Antibody Fv design against a Klebsiella family 2 glycosyltransferase

The site on this Klebsiella glycosyltransferase family 2 protein poses a problem of mixed chemistry. Leucine and tyrosine side chains on its helices offer some nonpolar surface, but they lie among acidic and basic residues, with charged loops alongside. A binder has to cover the greasy part while giving the nearby charges suitable partners or leaving them in water. All structures and binding effects described here come from computation, and none has been measured.

The target sequence, which may be one domain of the protein, is: MCKVSVIVPVYNVEKYLPECIDSLLKQTFEDVEFIFVNDGSTDLSSNILEKYKELDQRIIIINKTNGGVVTTRPIGLKSATGQYIMFLDSDDTLPPNAIETMYSLANSNNCERLC

The starting Fv is: VH: QVQLQQSGAELVKPGASVKLSCKASGYTDDLPISYWVKQRPGQGLEWIGEIFAGINRINFNEKFKSKATLTVDKSSSTAYMQLSSLTSEDSAVYYCTRRFNSDYWGQGTLVTVSA VL: DIQMTQSPASLSVSVGETVTITCRASENIRNNLAWYQQKQGKSPQLLVYAANKLEDGVPSRFSGSGSGTQYSLKINSLQSEDFGSYYCQHVYRLRRTFGGGTKLEIK

Structure prediction before any mutation:
């Protein structure tokens, strides 16, 4: 069981996905899993995910048929093993200390999952 | 196809440093990580650490964090590992590879530390 | 850190026999497990990755299985070229721990 699971819905975001993934791989917090739920993308999003998984095994890829974010986040939650849960949009990035800061705040307040 | 060529055997004195190299040749565009393994005579494999130069991430086995320094020269496709403050415990074969789950390994470099 | 316990440490077997090597992780590694073969004086060679996926060019007599914390490498109908050492390795959460290895020797 890791400390944080980051869930990232992915649908046709080949343009933004590399920057999103790079920001996650640069995080100072190491005890984390990155769950990308590929919602039936038809662009290069799937290829990008597979390339990055070869570089960092903390990346977990779940492929499903398209159903929108409402169907995508529950699938990521079911796969997650983290003490705390975090969502990130695939067109967004995190500063390098974001997960570390969130974990420290949540853990000092004895918070439960689903941040 | 990719070939990884490591530098030749080293005979060194206690307290010295040595810099080992691992040059990739062939079609190397999917080799972004430099990954190092130690094997003492008659013993098993031990992961030292890795460098992911594209995102400036270095990740060590804690045992080797103060022993090894990892660098990459992208222009020559050469990865380096410097071992410092050598002792007899550092006498081993050192392997390089360019990713985890790797089917591409260097031939190994024998380092012998003797008075 | 995730501990890897590999057994047995050594085996003496004859050509044609079936062998099973096991690896136990101290926690769930989500199938992030590889198996390597190392012949005397040679670099390690990848056999299996992702617990059960056979690397291209590896003979089908090799197979990986398991999930969670328990994993196995099976060699059916052992051939003379299969003697050597075998290592499991987890590659989970930026750590890369090898099992202690299994030396497979001719009986």
């Amino acid at each position: 069981m890791c400390k944080v699971s980051v869930i990232v819905p992915v649908y046709n975001v080949e343009k933004y996905l590399p920057e999103c993934i790079d920001s996650l791989l640069k995080q100072t917090f190491e005890d984390v899993e990155f769950i990308f739920v590929n919602d039936g993308s038809t662009d290069l999003s799937s290829n990008i995910l597979e390339k990055y998984k070869e570089l960092d095994q903390r990346i977990i890829i779940i492929n499903k048929t398209n159903g929108g974010v409402v169907t995508t986040r529950p699938i990521g939650l079911k796969s997650a093993t983290g003490q705390y849960i975090m969502f990130l949009d695939s067109d967004d990035t995190l500063p390098p200390n974001a997960i570390e800061t969130m974990y420290s705040l949540a853990n000092s307040n004895n918070c439960e999952r689903l941040c | 196809q990719v070939q990884l060529q490591q530098s030749g055997a080293e005979l060194v004195k206690p307290g010295a440093s040595v810099k080992l190299s691992c040059k990739a040749s062939g079609y190397t565009d999917d080799l972004p990580i430099s990954y190092w393994v130690k094997q003492r005579p008659g013993q098993g494999l031990e992961w030292i650490g890795e460098i992911f130069a594209g995102i400036n991430r270095i990740n060590f086995n804690e045992k080797f964090k103060s022993k090894a320094t990892l660098t990459v020269d992208k222009s020559s496709s050469t990865a380096y590992m410097q071992l410092s403050s050598l002792t007899s415990e550092d006498s081993a074969v050192y392997y390089c590879t360019r990713r985890f789950n790797s089917d591409y390994w260097g031939q190994g470099t024998l380092v012998t530390v003797s008075a | 850190d995730i501990q890897m316990t590999q057994s047995p440490a050594s085996l003496s077997v004859s050509v044609g026999e079936t062998v099973t090597i096991t690896c136990r992780a101290s926690e769930n590694i989500r199938n992030n497990l590889a198996w390597y073969q190392q012949k005397q004086g040679k670099s390690p060679q990848l056999l299996v990755y992702a617990a059960n996926k056979l690397e291209d060019g590896v003979p089908s007599r090799f197979s990986g299985s398991g999930s969670g914390t328990q994993y196995s490498l099976k060699i059916n109908s052992l051939q003379s070229e299969d003697f050597g050492s075998y290592y499991c390795q987890h590659v989970y959460r930026l750590r890369r721990t090898f099992g202690g290895g299994t030396k497979l020797e001719i009986k």

Binder residues carry the prefix H: for the heavy chain or L: for the light chain, and target residues have no prefix. Numbering runs sequentially along each chain and follows no antibody convention.

In the starting model, H:Ile33, H:Phe52 and H:Phe100 gather around the target's Leu55, and H:Ile55 rests on Leu25 and Lys26. Arginines from both chains pair with acidic residues of the target. Each mutant below carries one replacement and is compared with the current lead, which at first is the starting Fv.

1. Valine in place of L:Arg93 is predicted to diminish binding. In the starting design this CDR-L3 arginine lies against Cys2 and forms a salt bridge with Asp31, in a target loop. The mutant cannot be placed on the target with confidence, so its contacts are unknown. Valine is short, branched and nonpolar, and may be a poor neighbor for the acidic loop. The current lead keeps its arginine.

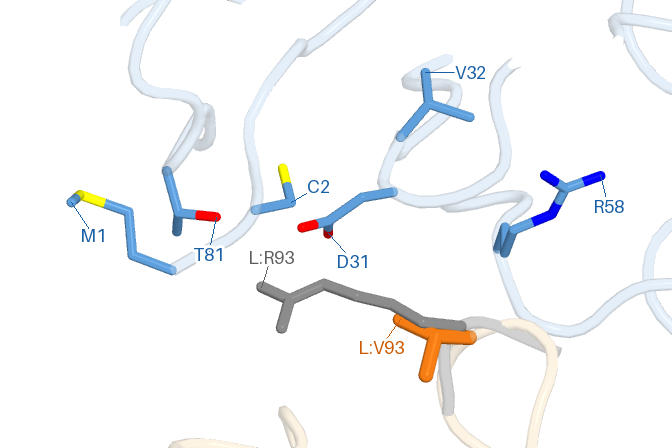
Valine in place of L:Arg93, laid onto the earlier design's pose near Cys2 and Asp31, with the old side chain gray, the new one orange and target residues blue. The close-ups each come from a single predicted structure, whose polar contacts are dashed; the discussion ignores those that don't recur across predictions.

2. Alanine in place of L:Leu94 is predicted to diminish binding sharply. This CDR-L3 leucine nestles against Glu30 and Arg58, which are charged at their tips but have hydrocarbon stems that a nonpolar side chain can cover. The alanine mutant yields no reliable binding geometry. A methyl group probably falls short of those stems, and the leucine stays.

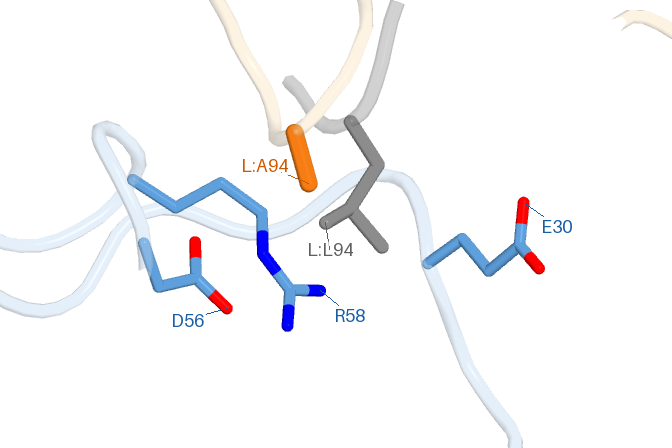
Alanine in place of L:Leu94, superimposed on the earlier design's pose beside Glu30 and Arg58.

3. Leucine in place of H:Phe52 is predicted to boost binding. Both side chains pack against Leu55 from CDR-H2, so the partner is unchanged and the contacts alone do not explain the gain. A smaller, more flexible aliphatic group may fit more easily than a rigid ring among the other residues around Leu55. This mutant becomes the current lead.

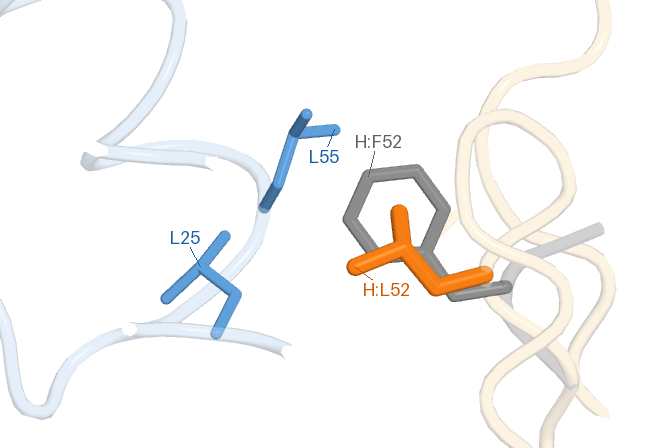
Leucine in place of H:Phe52, shown with the target's Leu25 and Leu55.

4. With aspartate in place of H:Ile33, binding is predicted to diminish greatly. The CDR-H1 isoleucine sits against Leu55, and without it the model finds no trustworthy pose. The likely reason is that aspartate removes a hydrophobic contact and brings a carboxylate to a spot where it would have to shed water. The negative charge of nearby Glu54 could add to the cost. Isoleucine is retained.

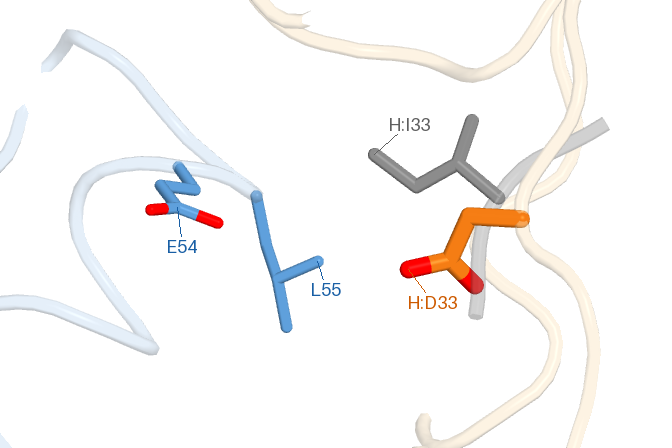
Aspartate in place of H:Ile33, overlaid on the earlier design's pose near Glu54 and Leu55.

5. Arginine in place of H:Gly54 is predicted to boost binding. The CDR-H2 glycine has no consistent contact with the target. Arginine reaches across to form a salt bridge with Asp22, and it also hydrogen-bonds to Tyr52 and packs against it. Elsewhere, H:Phe100 picks up packing on Lys51. A long side chain with a charged, hydrogen-donating tip seems well suited to an acid and a tyrosine lying together on the helical face. The replacement is carried into the current lead, alongside H:Leu52.

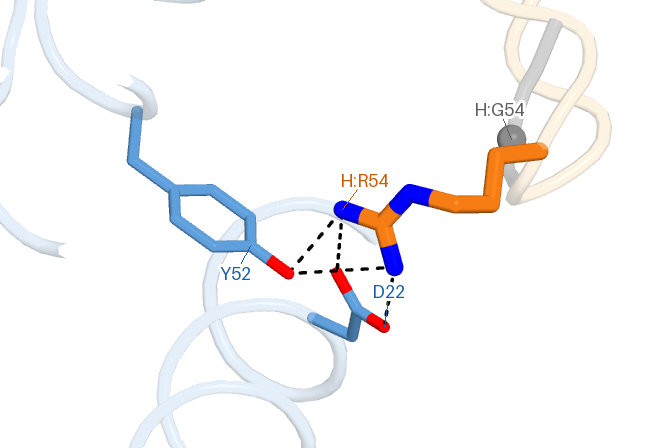
Arginine in place of H:Gly54, shown with Asp22 and Tyr52.

6. Lysine in place of H:Arg99 leaves predicted binding about the same. This CDR-H3 arginine forms a salt bridge with Glu54 in the starting model, but in the current lead it only grazes that residue, as does the lysine. Exchanging one long cation for another plausibly costs little when the pairing is so loose. The mutant does not test whether the charge itself is needed, and the arginine remains.

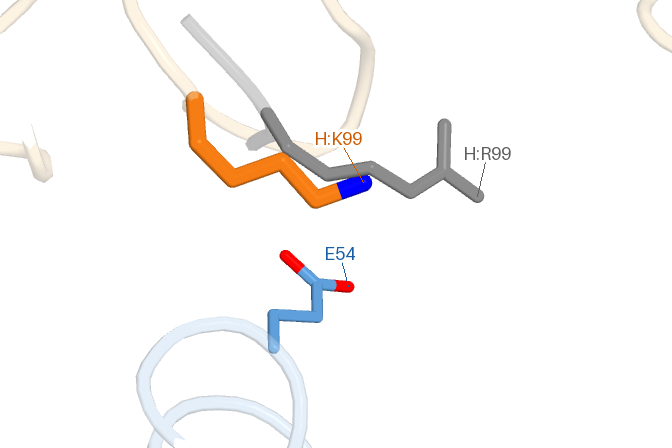
Lysine in place of H:Arg99, shown with Glu54.

7. Asparagine in place of L:Arg93 makes no appreciable difference to predicted binding. In the current lead the arginine has only marginal contact with Met1 and Asp31, and asparagine brushes Asp31 and Arg58. The contrast with valine in mutant 1 could mean that this position prefers a polar side chain. However, valine replaces an arginine that still has its salt bridge, so the different backgrounds could equally account for it. The current lead is unchanged.

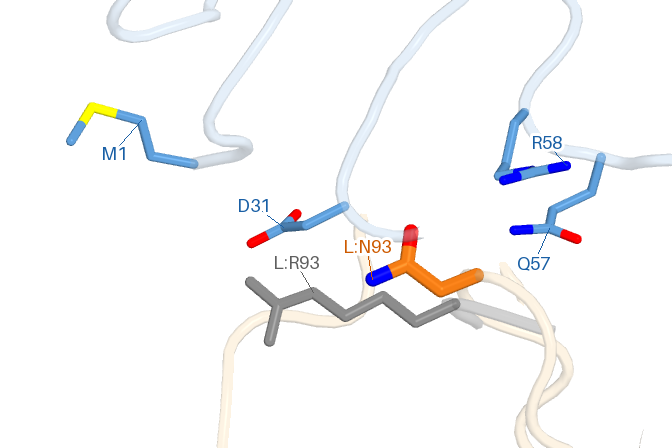
Asparagine in place of L:Arg93, shown with Met1, Asp31, Gln57 and Arg58.

8. Histidine in place of H:Asn101 is predicted to leave binding essentially as it is. This CDR-H3 position hydrogen-bonds to Glu54 through its backbone, and the bond is present with either residue. Since the main chain supplies the interaction, the identity of the side chain probably matters little. Asparagine is kept.

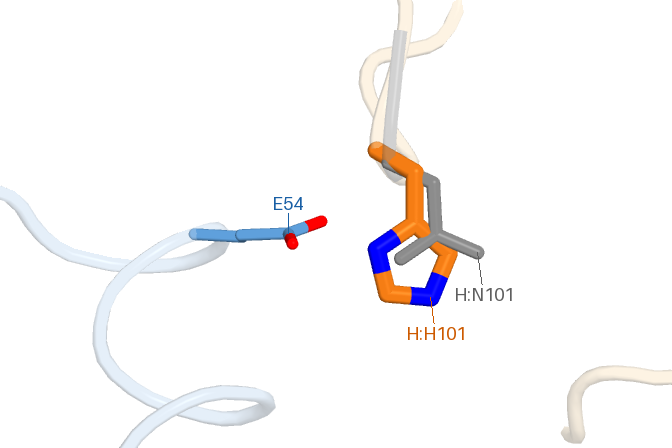
Histidine in place of H:Asn101, shown with Glu54.

9. For alanine in place of L:Val91, predicted binding holds steady. The CDR-L3 valine packs on Gln57 in the starting model but only skims it in the current lead, and alanine does likewise. Trimming a side chain with so little contact appears to cost next to nothing, unlike the trimming of L:Leu94 in the same loop. The replacement is not adopted.

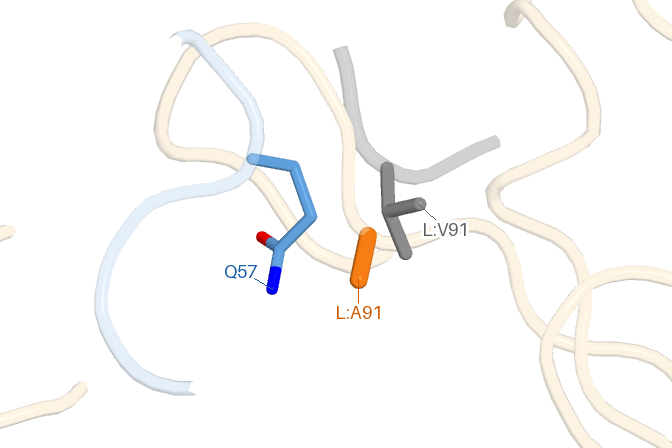
Alanine in place of L:Val91, shown with Gln57.

10. Glycine in place of H:Phe100 has little net effect on predicted binding. The phenyl ring in CDR-H3 rests on Lys51, whereas glycine makes only glancing contact with Glu54 and Leu55. The neighboring residues also change their contacts: H:Arg99 gains a salt bridge with Glu54, while H:Asn101 loses its backbone hydrogen bond to it. The new ion pair may offset the losses, which would explain how so large a side chain can go without penalty. The current lead retains phenylalanine.

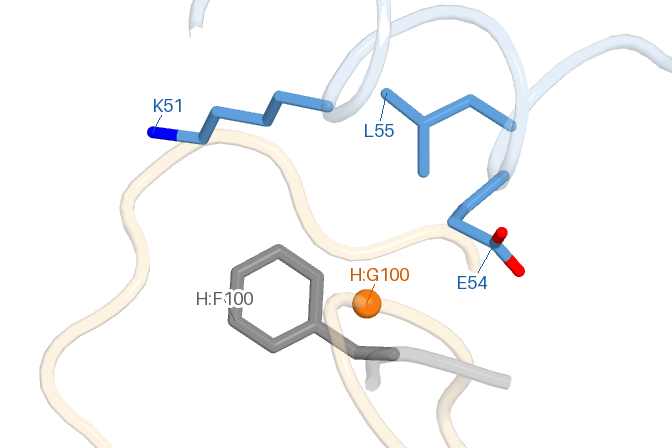
Glycine in place of H:Phe100, shown with Lys51, Glu54 and Leu55.

11. Asparagine in place of H:Arg57 is predicted to diminish binding by a wide margin. The CDR-H2 arginine forms a salt bridge with Asp56, although this brings it close to the like charge of Arg58. Asparagine removes both the attraction and the possible repulsion, and hydrogen-bonds to the backbone of Leu25 instead. The result suggests that the ion pair is worth much more than a neutral hydrogen bond, even with another cation nearby. Arginine stays.

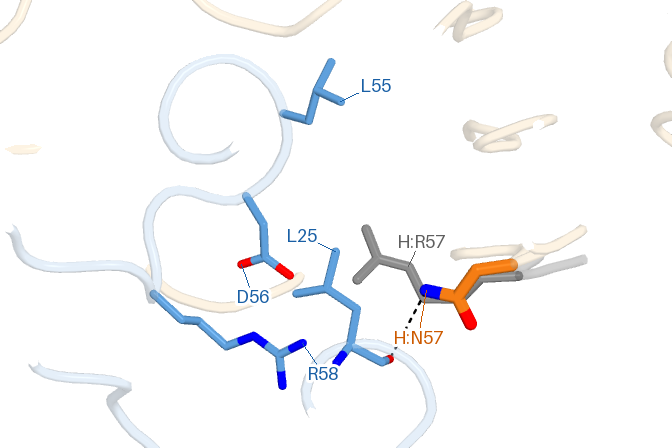
Asparagine in place of H:Arg57, shown with Leu25, Asp56 and Arg58.

12. Tyrosine in place of H:Pro32 is predicted to boost binding greatly. The CDR-H1 proline has no lasting target contact, and tyrosine only just reaches Leu55, so the main changes lie elsewhere. H:Arg57 adds a hydrogen bond to the backbone of Leu25, and H:Arg99 now engages Glu54 with both a salt bridge and a hydrogen bond to its backbone. Meanwhile H:Phe100 leaves Lys51, and H:Asn101 gives up its backbone bond to Glu54. The benefit is probably indirect, with tyrosine helping the heavy-chain loops settle so that the arginines are better placed. This mutant takes over as the current lead.

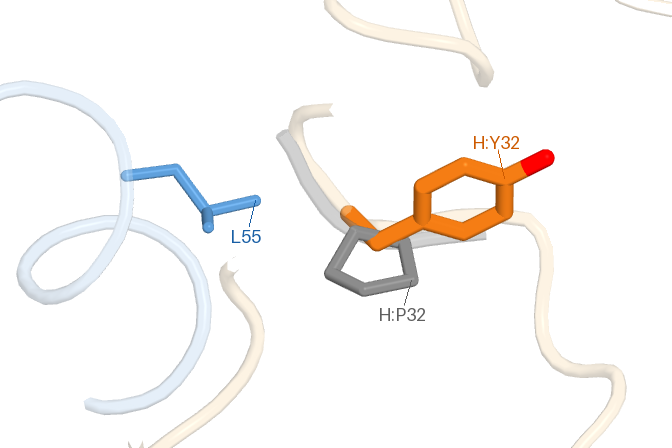
Tyrosine in place of H:Pro32, shown with Leu55.

13. Serine in place of H:Tyr32 is predicted to diminish binding steeply. Like tyrosine, serine makes only faint contact with Leu55, but H:Arg99 loses its hydrogen bond to the backbone of Glu54. Neither serine nor proline matches tyrosine here, so simply removing proline or supplying a hydroxyl group seems insufficient. The bulk of the aromatic ring may be what supports the productive arrangement of the loops. Tyrosine remains in the current lead.

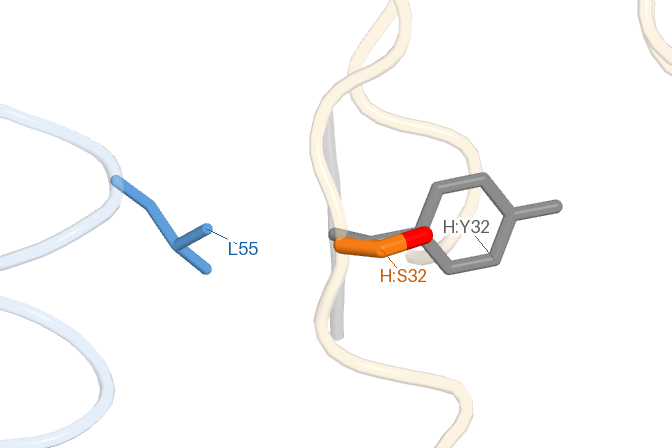
Serine in place of H:Tyr32, shown with Leu55.

14. Glutamine in place of H:Asn101 leaves predicted binding much the same. The asparagine now sits at the fringe of the interface, scarcely reaching Glu54, and the longer amide adds only a light touch on Lys51. Together with the histidine mutant, this suggests a position that accepts various polar side chains and gains little from any of them. Asparagine is again kept.

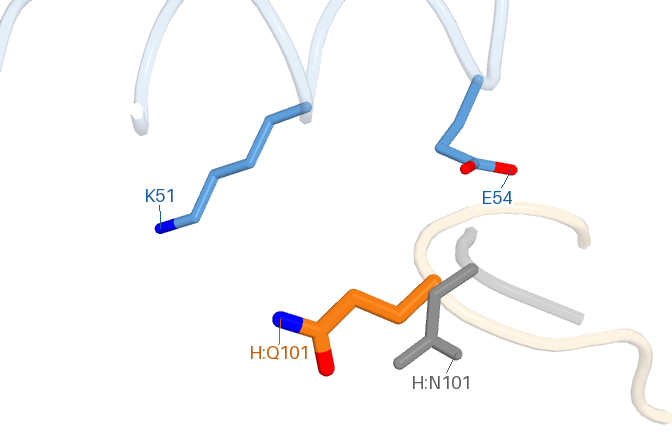
Glutamine in place of H:Asn101, shown with Lys51 and Glu54.

15. Tyrosine in place of H:Asp29 produces no clear change in predicted binding. The CDR-H1 aspartate lies at the edge of contact with Lys51 and forms no salt bridge despite the opposite charges. Tyrosine finds no regular partner on the target. Apparently little is lost with the acid and little is gained with the ring, and the current lead stands.

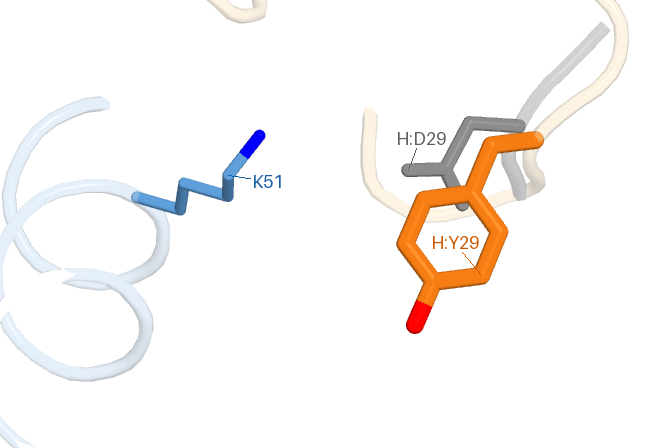
Tyrosine in place of H:Asp29, shown with Lys51.

16. With isoleucine in place of H:Leu31, binding is predicted to diminish. In the current lead this CDR-H1 leucine packs against Lys51, Tyr52 and Leu55 along one target helix. Isoleucine meets the same residues, and H:Leu52 even regains packing on Leu55, a contact that is not firm in the current lead. The contacts therefore do not account for the decline. Branching next to the backbone may strain the loop or give a less comfortable fit, and leucine is retained.

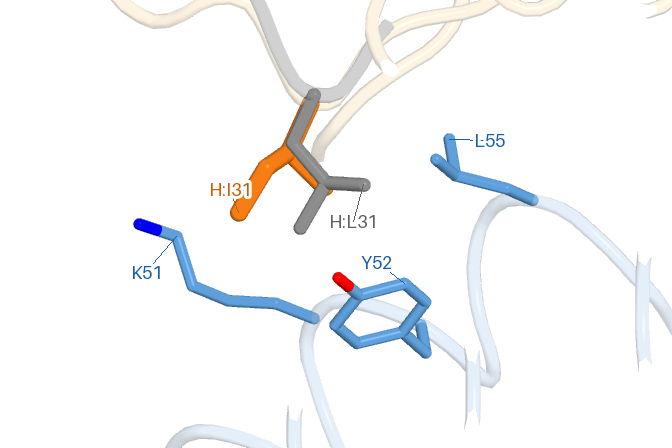
Isoleucine in place of H:Leu31, shown with Lys51, Tyr52 and Leu55.

17. Methionine in place of H:Leu31 is predicted to leave binding roughly level. It covers Lys51, Tyr52 and Leu55 as leucine does. Around it, H:Leu52 gains packing on Leu55 and H:Arg54 on Tyr52, while L:Val91 takes over from L:Asn32 against Gln57. Methionine and leucine both lack isoleucine's branch at the beta carbon, which fits the idea that shape matters here as well as hydrophobicity. The current lead keeps leucine.

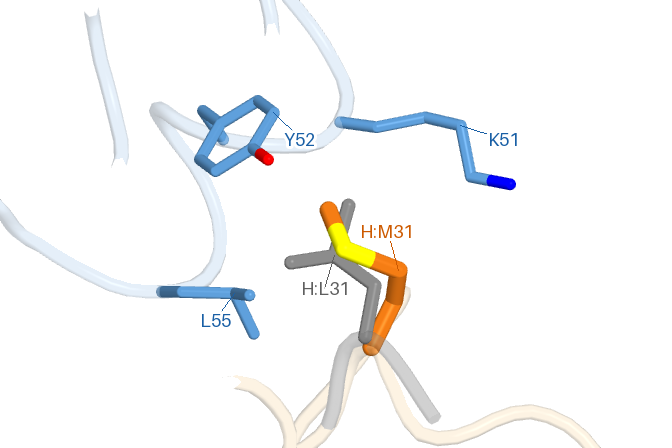
Methionine in place of H:Leu31, shown with Lys51, Tyr52 and Leu55.

18. Tyrosine in place of H:Arg54 is predicted to diminish binding severely. Tyrosine still packs on Asp22 and hydrogen-bonds to it, but the arginine's salt bridge and its hydrogen bond to Tyr52 are gone. H:Leu31 also loses Tyr52, H:Ile55 loses Asp22, and H:Arg99 loses its bond to the Glu54 backbone. New packing by H:Leu52 on Leu55 and L:Val91 on Gln57 does not make up the difference. Since both glycine and tyrosine fall behind arginine, the position seems to need reach combined with positive charge, and a rigid ring may also disturb its neighbors. Arginine is kept.

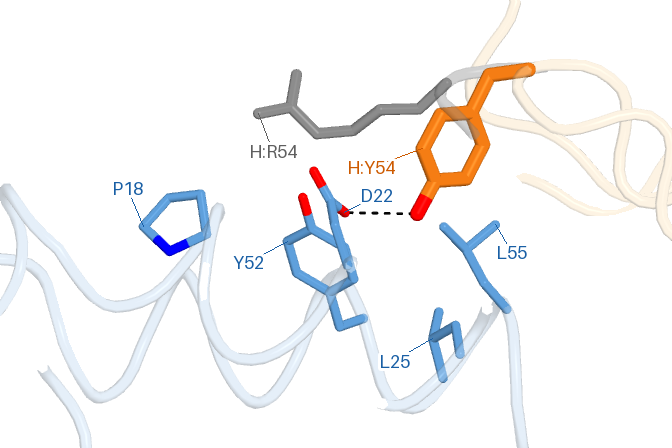
Tyrosine in place of H:Arg54, shown with Asp22, Leu25, Tyr52 and Leu55.

The best design overall is mutant 12, which combines tyrosine in place of H:Pro32, leucine in place of H:Phe52 and arginine in place of H:Gly54. It is predicted to bind far better than the starting Fv, and its interface is modelled with confidence.

Its sequence is: VH: QVQLQQSGAELVKPGASVKLSCKASGYTDDLYISYWVKQRPGQGLEWIGEILARINRINFNEKFKSKATLTVDKSSSTAYMQLSSLTSEDSAVYYCTRRFNSDYWGQGTLVTVSA VL: DIQMTQSPASLSVSVGETVTITCRASENIRNNLAWYQQKQGKSPQLLVYAANKLEDGVPSRFSGSGSGTQYSLKINSLQSEDFGSYYCQHVYRLRRTFGGGTKLEIK

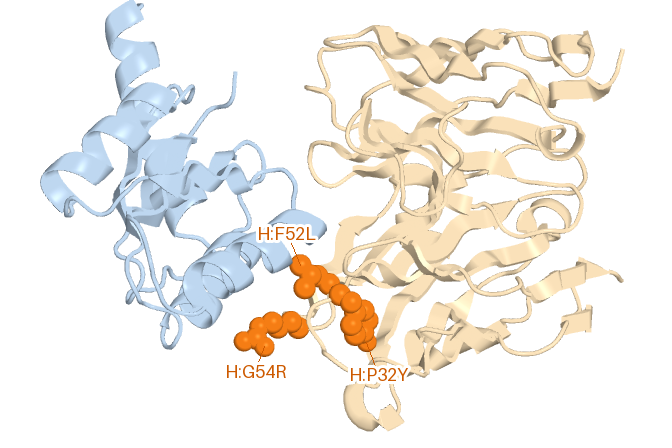
The whole final complex, with the target pale blue, the binder pale orange and the side chains that differ from the start shown as orange spheres.

The predictions favor a binder that covers the target's nonpolar helical patch with aliphatic side chains. H:Leu31 and H:Ile33 meet Leu55, with H:Leu31 extending over Lys51 and Tyr52, while H:Ile55 lies on Asp22, Leu25 and Lys26. Leucine or methionine suits H:31, and leucine is preferred to phenylalanine at H:52. In the light chain, L:Leu94 supplies the bulk to cover Glu30 and Arg58, and L:Asn32 rests on Gln57.

Around this patch, the models favor long cations aimed at the target's acids. The strongest support is for H:Arg54 at Asp22 and Tyr52, and for H:Arg57 at Asp56. H:Arg99 pairs with Glu54 and L:Arg95 with Glu30, although no mutant tests the removal of either charge. Tyrosine is strongly favored at H:32, apparently for its effect on the surrounding loops.

The predictions argue against an acid at H:33, neutral substitutes for the arginines at H:54 and H:57, small side chains at H:32 or L:94, isoleucine at H:31 and, in the starting background, valine at L:93. Positions H:29, H:100, H:101 and L:91 tolerate the replacements tried but show no predicted gain from them.